Interviewer: The target is a ribonuclease R winged-helix domain-containing protein: MSLKDGLILEFLDEHDLELPAKPLYRNLNRHGHEIGYSTVRQRLKELEKHGLLEKVDEAGYYHLTTEGKAYLAGELELNDIE

The starting antibody Fv, numbered sequentially along its heavy chain (HC) and light chain (LC), is: VH: QVQLQESGPGLVKPSETLSLTCTVSGFSFTIYYLHWVRQAPGKGLEWLGVISQYGLRHYNTPFTSRLTISVDTSKNQFSLKLSSVTAADTAVYYCARNENTAIKHWGQGTLVTVSS VL: EIVLTQSPDFQSVTPKEKVTITCRASQSVSNDLHWYQQKPDQSPKLLIKHVSTLQSGIPSRFSGSGSGTDFTLTINSLEAEDAATYYCQQTNKFPLTFGQGTKLEIK

Backbone model:
């Protein structure tokens, strides 16, 4: 887990968004969060792998799971996250 | 312009709890994290932990059993409590805020001495 | 935990000379590597973020380079006010870690 993971999760949670990697990357950068596209793609895959995000359809859209929202609220500890 | 100021007692007795407050003022419209960093006299910087403005927390491994970081968003205040202190906890304590993912804004620091 | 090892620990330098400080990470930190300057009795000051992005108000004689595990801070023409301790920091993975510091003094 890193600060970048928190930024991605909080951005998606703000308006309950469902976004693929490229639009997420562009909007994070528009809001002053300097993060690379390949990094966003990589972190989305890892966050989904660990159950904090889920992928909607094969189109590559992601949104928060119940666990992802609990993590942002400090209600879930992820001691073994990679 | 973001400003941070640490406050709290400068002297704490061994085995007691060190308690500090960081007050944040100035502009910010981005998601941010507040970090606590300390520096023992003559030593390097040591990251203690972080809290988001919504309560997400991470602590450095040696401190997970003794450290509590909390936030009161209505007062723009962040708190640090470190329990069971020893002389090894004597340090200057900084609160700091990232802008993006880099820590950019630092308080002036407050020296806490652990002594009988 | 990612360990950052700086070199040298200490260096005494003549004004106007080029200074190079290295930071080596125990595993890749991608480009999530930042440099701080700290003068005696002062808070740390961010010089360079993400390897090479110079912060506003920092003199152009400072520059950063590197990637992955090997990073360098360069001061092209040392000034007297550059006497300080320099730290690298990574933000790629929790826990966040600092290098042990490099102290520069003026001869």
């Amino acid at each position: 887990m890193s600060l970048k993971d928190g930024l991605i999760l909080e951005f998606l949670d703000e308006h309950d968004l469902e976004l693929p990697a490229k639009p997420l990357y562009r909007n994070l950068n528009r809001h002053g969060h300097e993060i690379g596209y390949s990094t966003v793609r990589q972190r989305l895959k890892e966050l989904e792998k660990h159950g904090l995000l889920e992928k909607v359809d094969e189109a590559g859209y992601y949104h928060l799971t119940t666990e992802g929202k609990a993590y942002l609220a400090g209600e879930l500890e992820l001691n073994d996250i990679e | 312009q973001v400003q941070l100021q640490e406050s709290g007692p400068g002297l704490v007795k061994p085995s007691e709890t060190l308690s500090l407050t960081c007050t944040v003022s100035g502009f910010s419209f981005t998601i941010y994290y507040l970090h606590w960093v300390r520096q023992a006299p003559g030593k390097g910087l040591e990251w203690l932990g972080v809290i988001s403005q919504y309560g997400l927390r991470h602590y450095n491994t040696p401190f997970t059993s003794r450290l509590t970081i909390s936030v009161d968003t209505s007062k723009n205040q962040f708190s640090l409590k470190l329990s069971s202190v020893t002389a090894a906890d004597t340090a200057v304590y900084y609160c700091a805020r990232n802008e993006n993912t880099a820590i950019k804004h630092w308080g002036q620091g407050t020296l806490v001495t652990v002594s009988s | 935990e990612i360990v950052l090892t700086q070199s040298p620990d200490f260096q005494s330098v003549t004004p106007k000379e080029k200074v190079t400080i290295t930071c080596r990470a125990s595993q890749s930190v991608s480009n999530d590597l930042h440099w701080y300057q700290q003068k005696p009795d002062q808070s740390p000051k961010l010089l360079i973020k993400h390897v090479s992005t110079l912060q506003s108000g920092i003199p152009s004689r400072f520059s950063g380079s590197g990637s992955g595990t090997d990073f360098t801070l360069t001061i092209n023409s040392l000034e007297a006010e550059d006497a300080a301790t320099y730290y690298c920091q990574q933000t790629n993975k929790f826990p966040l870690t600092f290098g042990q510091g490099t102290k520069l003094e003026i001869k």

Designer: Every structure and binding effect here is computed, not measured.

Interviewer: What does the first trial, LC F94V, do?

Designer: Predicted binding is weaker. LC F94 lies against target M1, S2 and L3 and shares a backbone hydrogen bond with M1. With valine, the complex cannot be placed reliably. The smaller side chain probably covers too little of that surface.

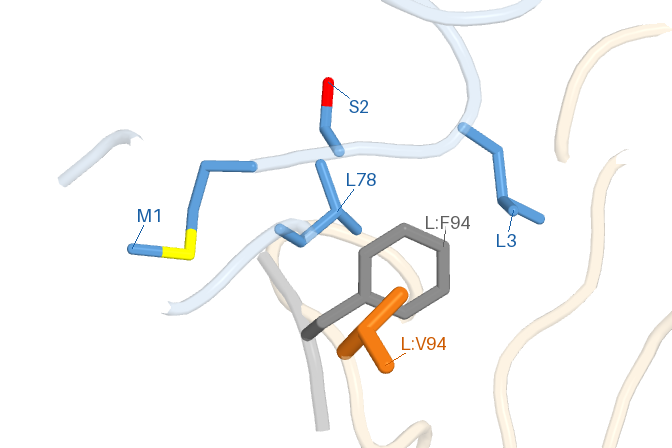
LC F94V beside target M1, S2, L3 and L78, with the old side chain gray, the new one orange and target residues blue. Throughout, dashed lines are the polar contacts of just the one model drawn; some don't hold up in repeat predictions, and the text doesn't count them.

Interviewer: And HC G55E?

Designer: It weakens predicted binding. HC G55 only grazes target L72 and G74, and glutamate leaves the binding arrangement uncertain. Glycine allows backbone shapes that other residues resist, which may matter in this loop.

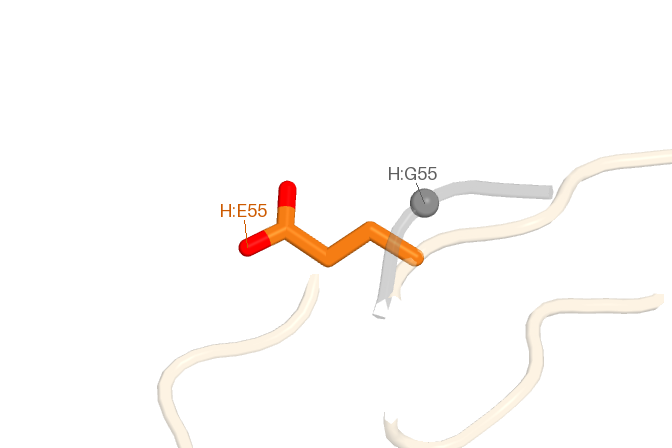
HC G55E, with no target residue near enough to draw.

Interviewer: How do HC H58F and HC N100F fare together?

Designer: The pair is predicted to bind more weakly. HC H58 contacts and hydrogen-bonds to target Y71, while HC N100 rests against target E34 and bonds to its backbone. Phenylalanine side chains cannot make such bonds, but no dependable structure emerges, and neither substitution can be blamed alone.

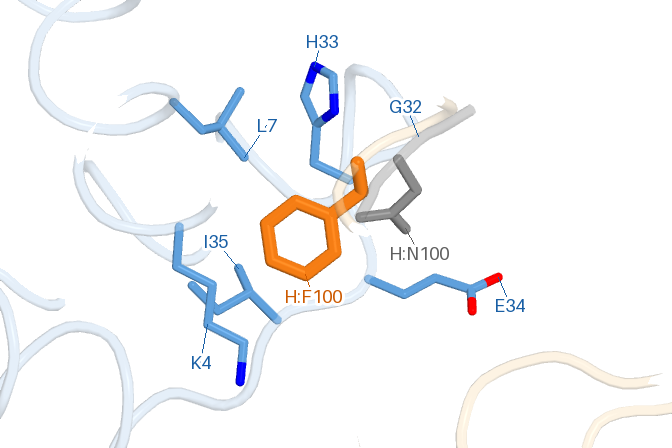
HC N100F near target K4, L7 and G32 through I35.

Interviewer: What about HC I31Q with HC G55Q?

Designer: Predicted binding falls, so the starting design remains the current lead. HC I31 sits against target L7 and E10, and HC G55 skims target L72 and G74. The glutamines' contacts are uncertain. Lost hydrophobic contact, a constrained loop or both could be responsible.

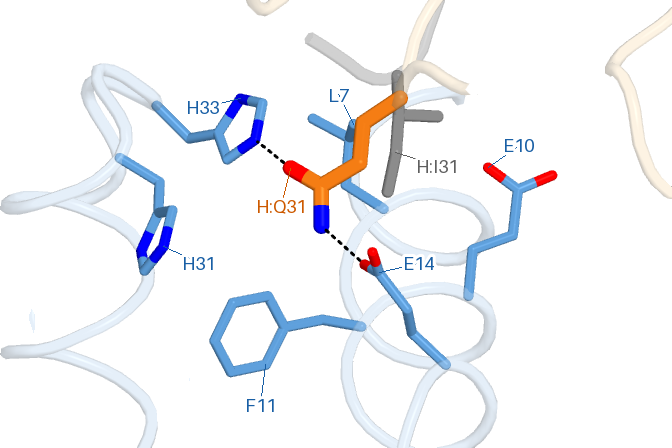
HC I31Q with target L7, E10, F11, E14, H31 and H33.

Interviewer: What happens with HC T101D plus LC L96I?

Designer: Predicted binding is much stronger, and this becomes the current lead. HC T101 contacts target L3, whereas aspartate lies against target K4 and forms a salt bridge with it. At LC 96, isoleucine turns a glancing contact with target L3 into a fuller one. HC Y33 also gains a hydrogen bond to target E10. Pairing opposite charges is a plausible cause, though this trial cannot separate the substitutions.

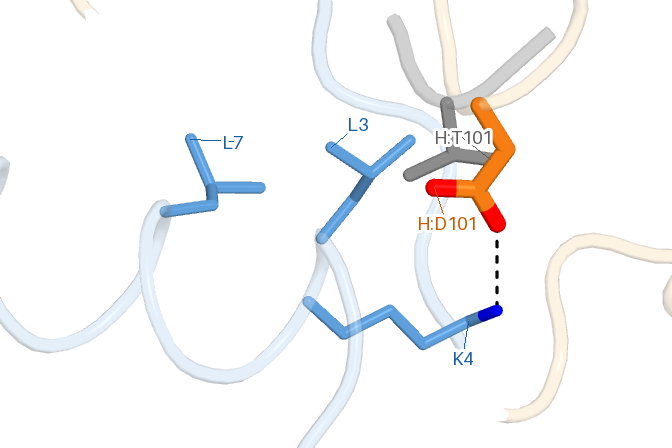
HC T101D alongside target L3, K4 and L7.

Interviewer: From there, what does HC D101R do?

Designer: It makes predicted binding far weaker. The aspartate that pairs with target K4 is gone, and no trustworthy arrangement remains. A long, positive side chain probably repels that lysine and may crowd the site.

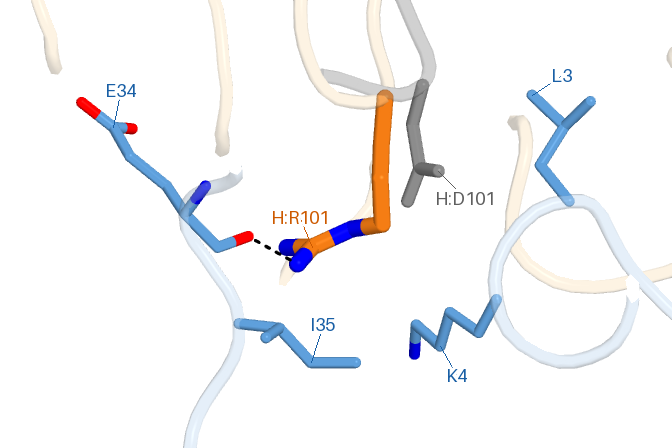
HC D101R near target L3, K4, E34 and I35.

Interviewer: And HC G55M?

Designer: Weaker binding is predicted. Methionine, like glycine, only brushes target L72, A73 and G74, so contacts do not explain the drop. A backbone preference for glycine would fit this result and those with glutamate and glutamine.

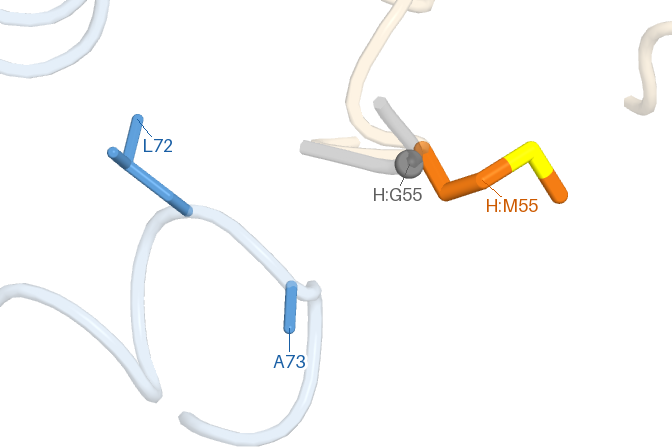
HC G55M beside target L72 and A73.

Interviewer: How does HC N100L compare with the current lead?

Designer: Its predicted binding is weaker. Asparagine hydrogen-bonds to the backbone of target G32 and E34. Leucine contacts target K4, E34 and I35, and HC D101 gains contact with target L3, but those bonds disappear. This target loop seems to favor a polar partner over added hydrophobic surface, consistent with the phenylalanine trial.

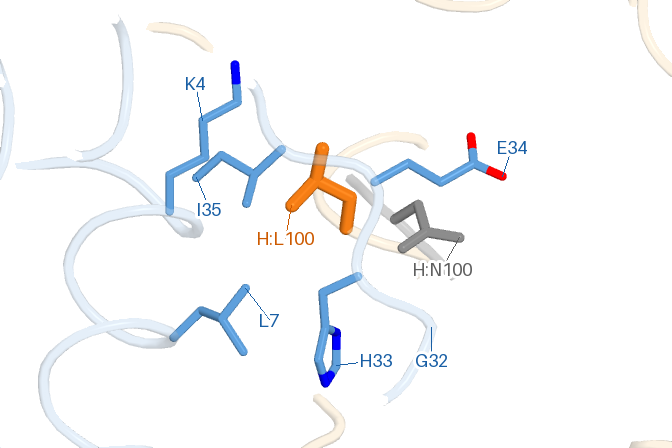
HC N100L with target K4, L7 and G32 through I35.

Interviewer: What comes of HC Y33F?

Designer: Predicted binding strengthens, making this the current lead. Tyrosine lies against target L3 and G6, with hydrogen bonds to target E10 and the backbone of G6 and L7. Phenylalanine gives up those bonds and fits against L3, G6 and L7. Burying a hydroxyl means stripping away its water, and here the bonds may not repay that cost.

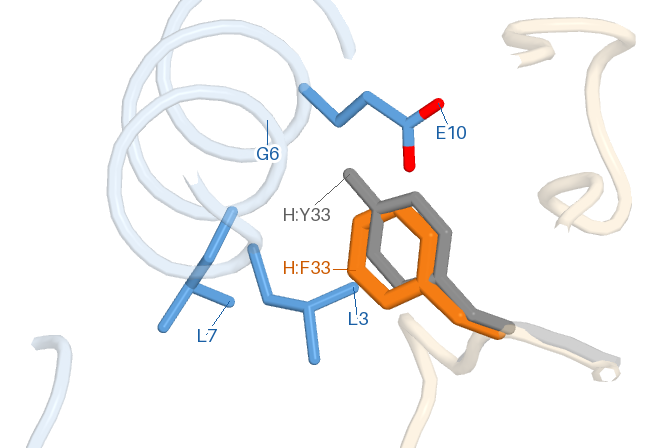
HC Y33F beside target L3, G6, L7 and E10.

Interviewer: And HC I31R?

Designer: Binding is predicted to weaken. Isoleucine covers target L7, E10 and F11. Arginine forms salt bridges with target E10 and E14 but loses L7 and F11. The hydrophobic contact on this helix appears to be worth more than the new charge pairs.

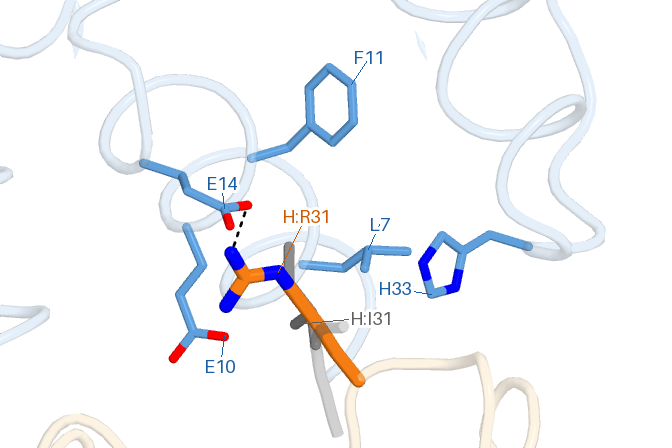
HC I31R near target L7, E10, F11, E14 and H33.

Interviewer: What does HC Y54S give?

Designer: Stronger predicted binding, so it joins the current lead. Tyrosine rests against target E10, while serine hydrogen-bonds to E10 and to the backbone of target L72. Neighboring HC G55 also gains a backbone hydrogen bond with L72. The small polar side chain probably lets the loop settle closer.

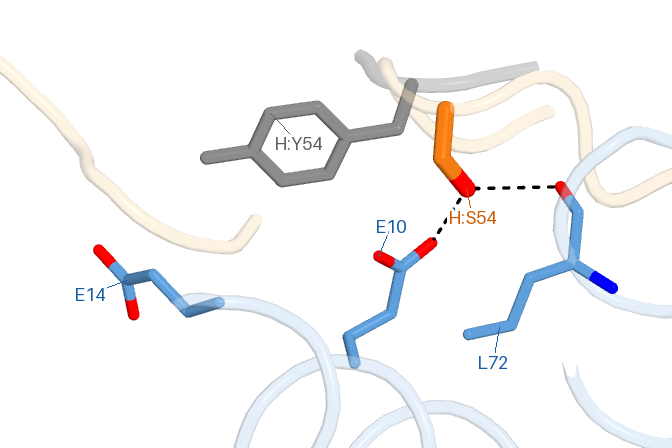
HC Y54S with target E10, E14 and L72.

Interviewer: How about HC F29E with LC N92D?

Designer: Predicted binding is about the same, and the current lead stays. Neither residue at HC 29 holds a steady target contact, and both residues at LC 92 only skim target M1 and S2. The salt bridge from LC K93 to target E82 disappears at no evident cost.

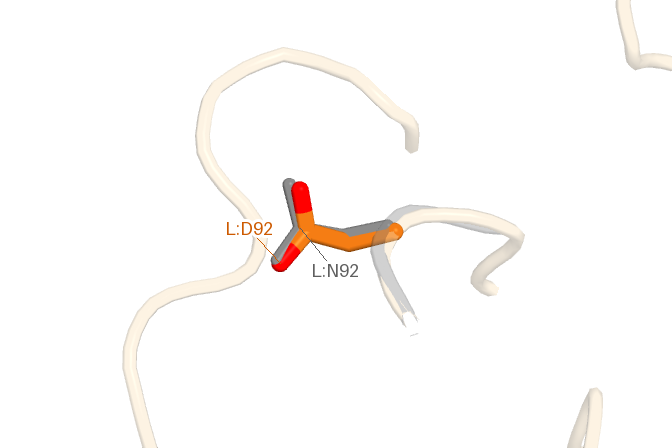
LC N92D, with no target residue within drawing range.

Interviewer: And HC F29E alone?

Designer: Essentially unchanged predicted binding, so it is not kept. Neither phenylalanine nor glutamate engages the target consistently, which likely explains why so large a chemical change matters so little.

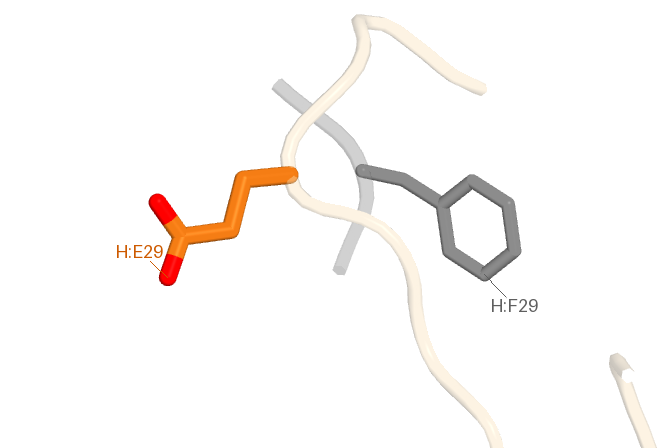
HC F29E, with no target residue close enough to show.

Interviewer: What about LC N92D by itself?

Designer: Predicted binding holds level, and the current lead stands. Contact with target M1 and S2 remains faint. LC T91 gains contact with target L3, while LC K93 again loses its bridge to target E82. The paired trial therefore does not appear to hide opposing effects.

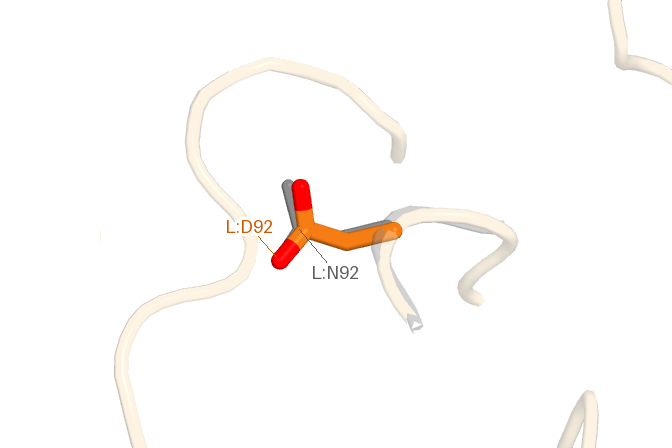
LC N92D, without any target residue near enough to include.

Interviewer: What happens with HC F33I?

Designer: Predicted binding is much weaker. Phenylalanine spans target L3, G6 and L7, while isoleucine yields no credible placement of the complex. Hydrophobicity alone seems insufficient. A flat ring, as in phenylalanine or tyrosine, may suit the helix surface that target G6 leaves open by having no side chain.

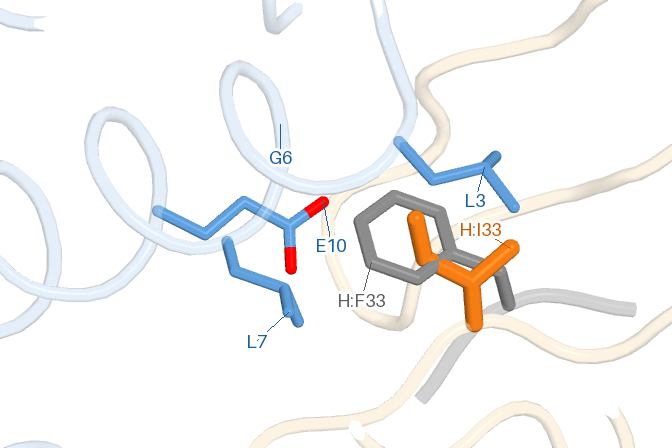
HC F33I alongside target L3, G6, L7 and E10.

Interviewer: And LC I96L, restoring the starting residue?

Designer: Predicted binding hardly moves, so isoleucine stays. Leucine's contact with target L3 is lighter, LC T91 gains contact with L3, and LC K93 loses its bridge to target E82. This suggests that HC T101D supplies most of the earlier joint gain, although the surrounding design now differs.

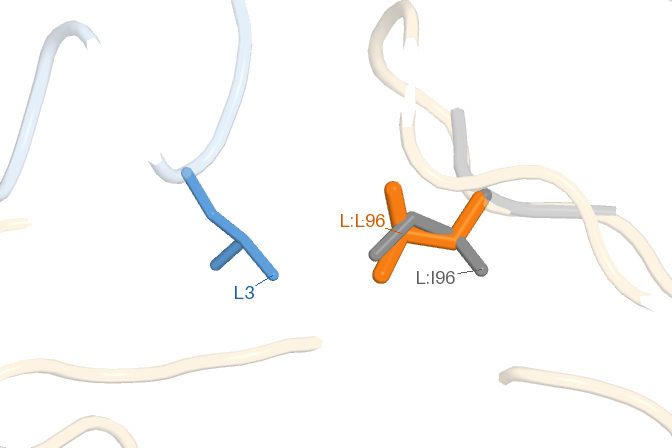
LC I96L beside target L3.

Interviewer: How do HC F29E and LC I96L do in combination?

Designer: Predicted binding is similar, and neither is carried forward. Glutamate now grazes target H31, while leucine loosens the contact with target L3. HC S54 rests against target L72 instead of bonding to its backbone, HC N98 loses contact with target L3, and LC K93 loses its bridge to target E82. The interface seems to tolerate these shifts.

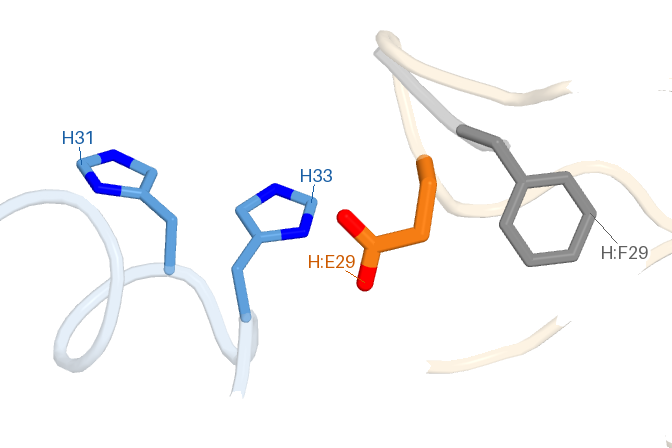
HC F29E near target H31 and H33.

Interviewer: Which design is best overall?

Designer: The one carrying HC Y33F, HC Y54S, HC T101D and LC L96I, whose predicted binding is far stronger than the start's and whose interface is modelled with confidence: VH: QVQLQESGPGLVKPSETLSLTCTVSGFSFTIYFLHWVRQAPGKGLEWLGVISQSGLRHYNTPFTSRLTISVDTSKNQFSLKLSSVTAADTAVYYCARNENDAIKHWGQGTLVTVSS VL: EIVLTQSPDFQSVTPKEKVTITCRASQSVSNDLHWYQQKPDQSPKLLIKHVSTLQSGIPSRFSGSGSGTDFTLTINSLEAEDAATYYCQQTNKFPITFGQGTKLEIK

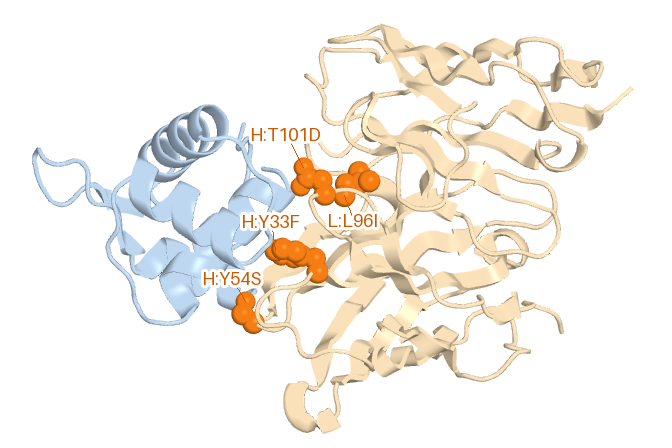
The whole final complex, with the target pale blue, the binder pale orange and side chains that differ from the start as orange spheres.

Interviewer: What does this target want from a binder?

Designer: The predictions favor hydrophobic cover for the target's N-terminus and first helix: phenylalanine at LC 94 over M1 to L3, phenylalanine at HC 33 over L3, G6 and L7, and isoleucine at HC 31 against L7 and F11. They favor negative charge beside target K4, supplied by HC D101 alongside LC D32.

Around that core, they favor compact hydrogen-bonding residues: serine at HC 54 for target E10 and L72, glycine at HC 55 against the backbone of target L72 and G74, and asparagine at HC 100 for the backbone of target E34. HC H58 bonds to target Y71 and LC K49 pairs with target E34, though no trial isolates their value. HC 29, LC 92 and LC 96 tolerate the alternatives tried.

The predictions disfavor arginine at HC 31 or 101, branched aliphatic side chains replacing the rings at HC 33 or LC 94, larger residues at HC 55, and hydrophobic replacements for HC N100.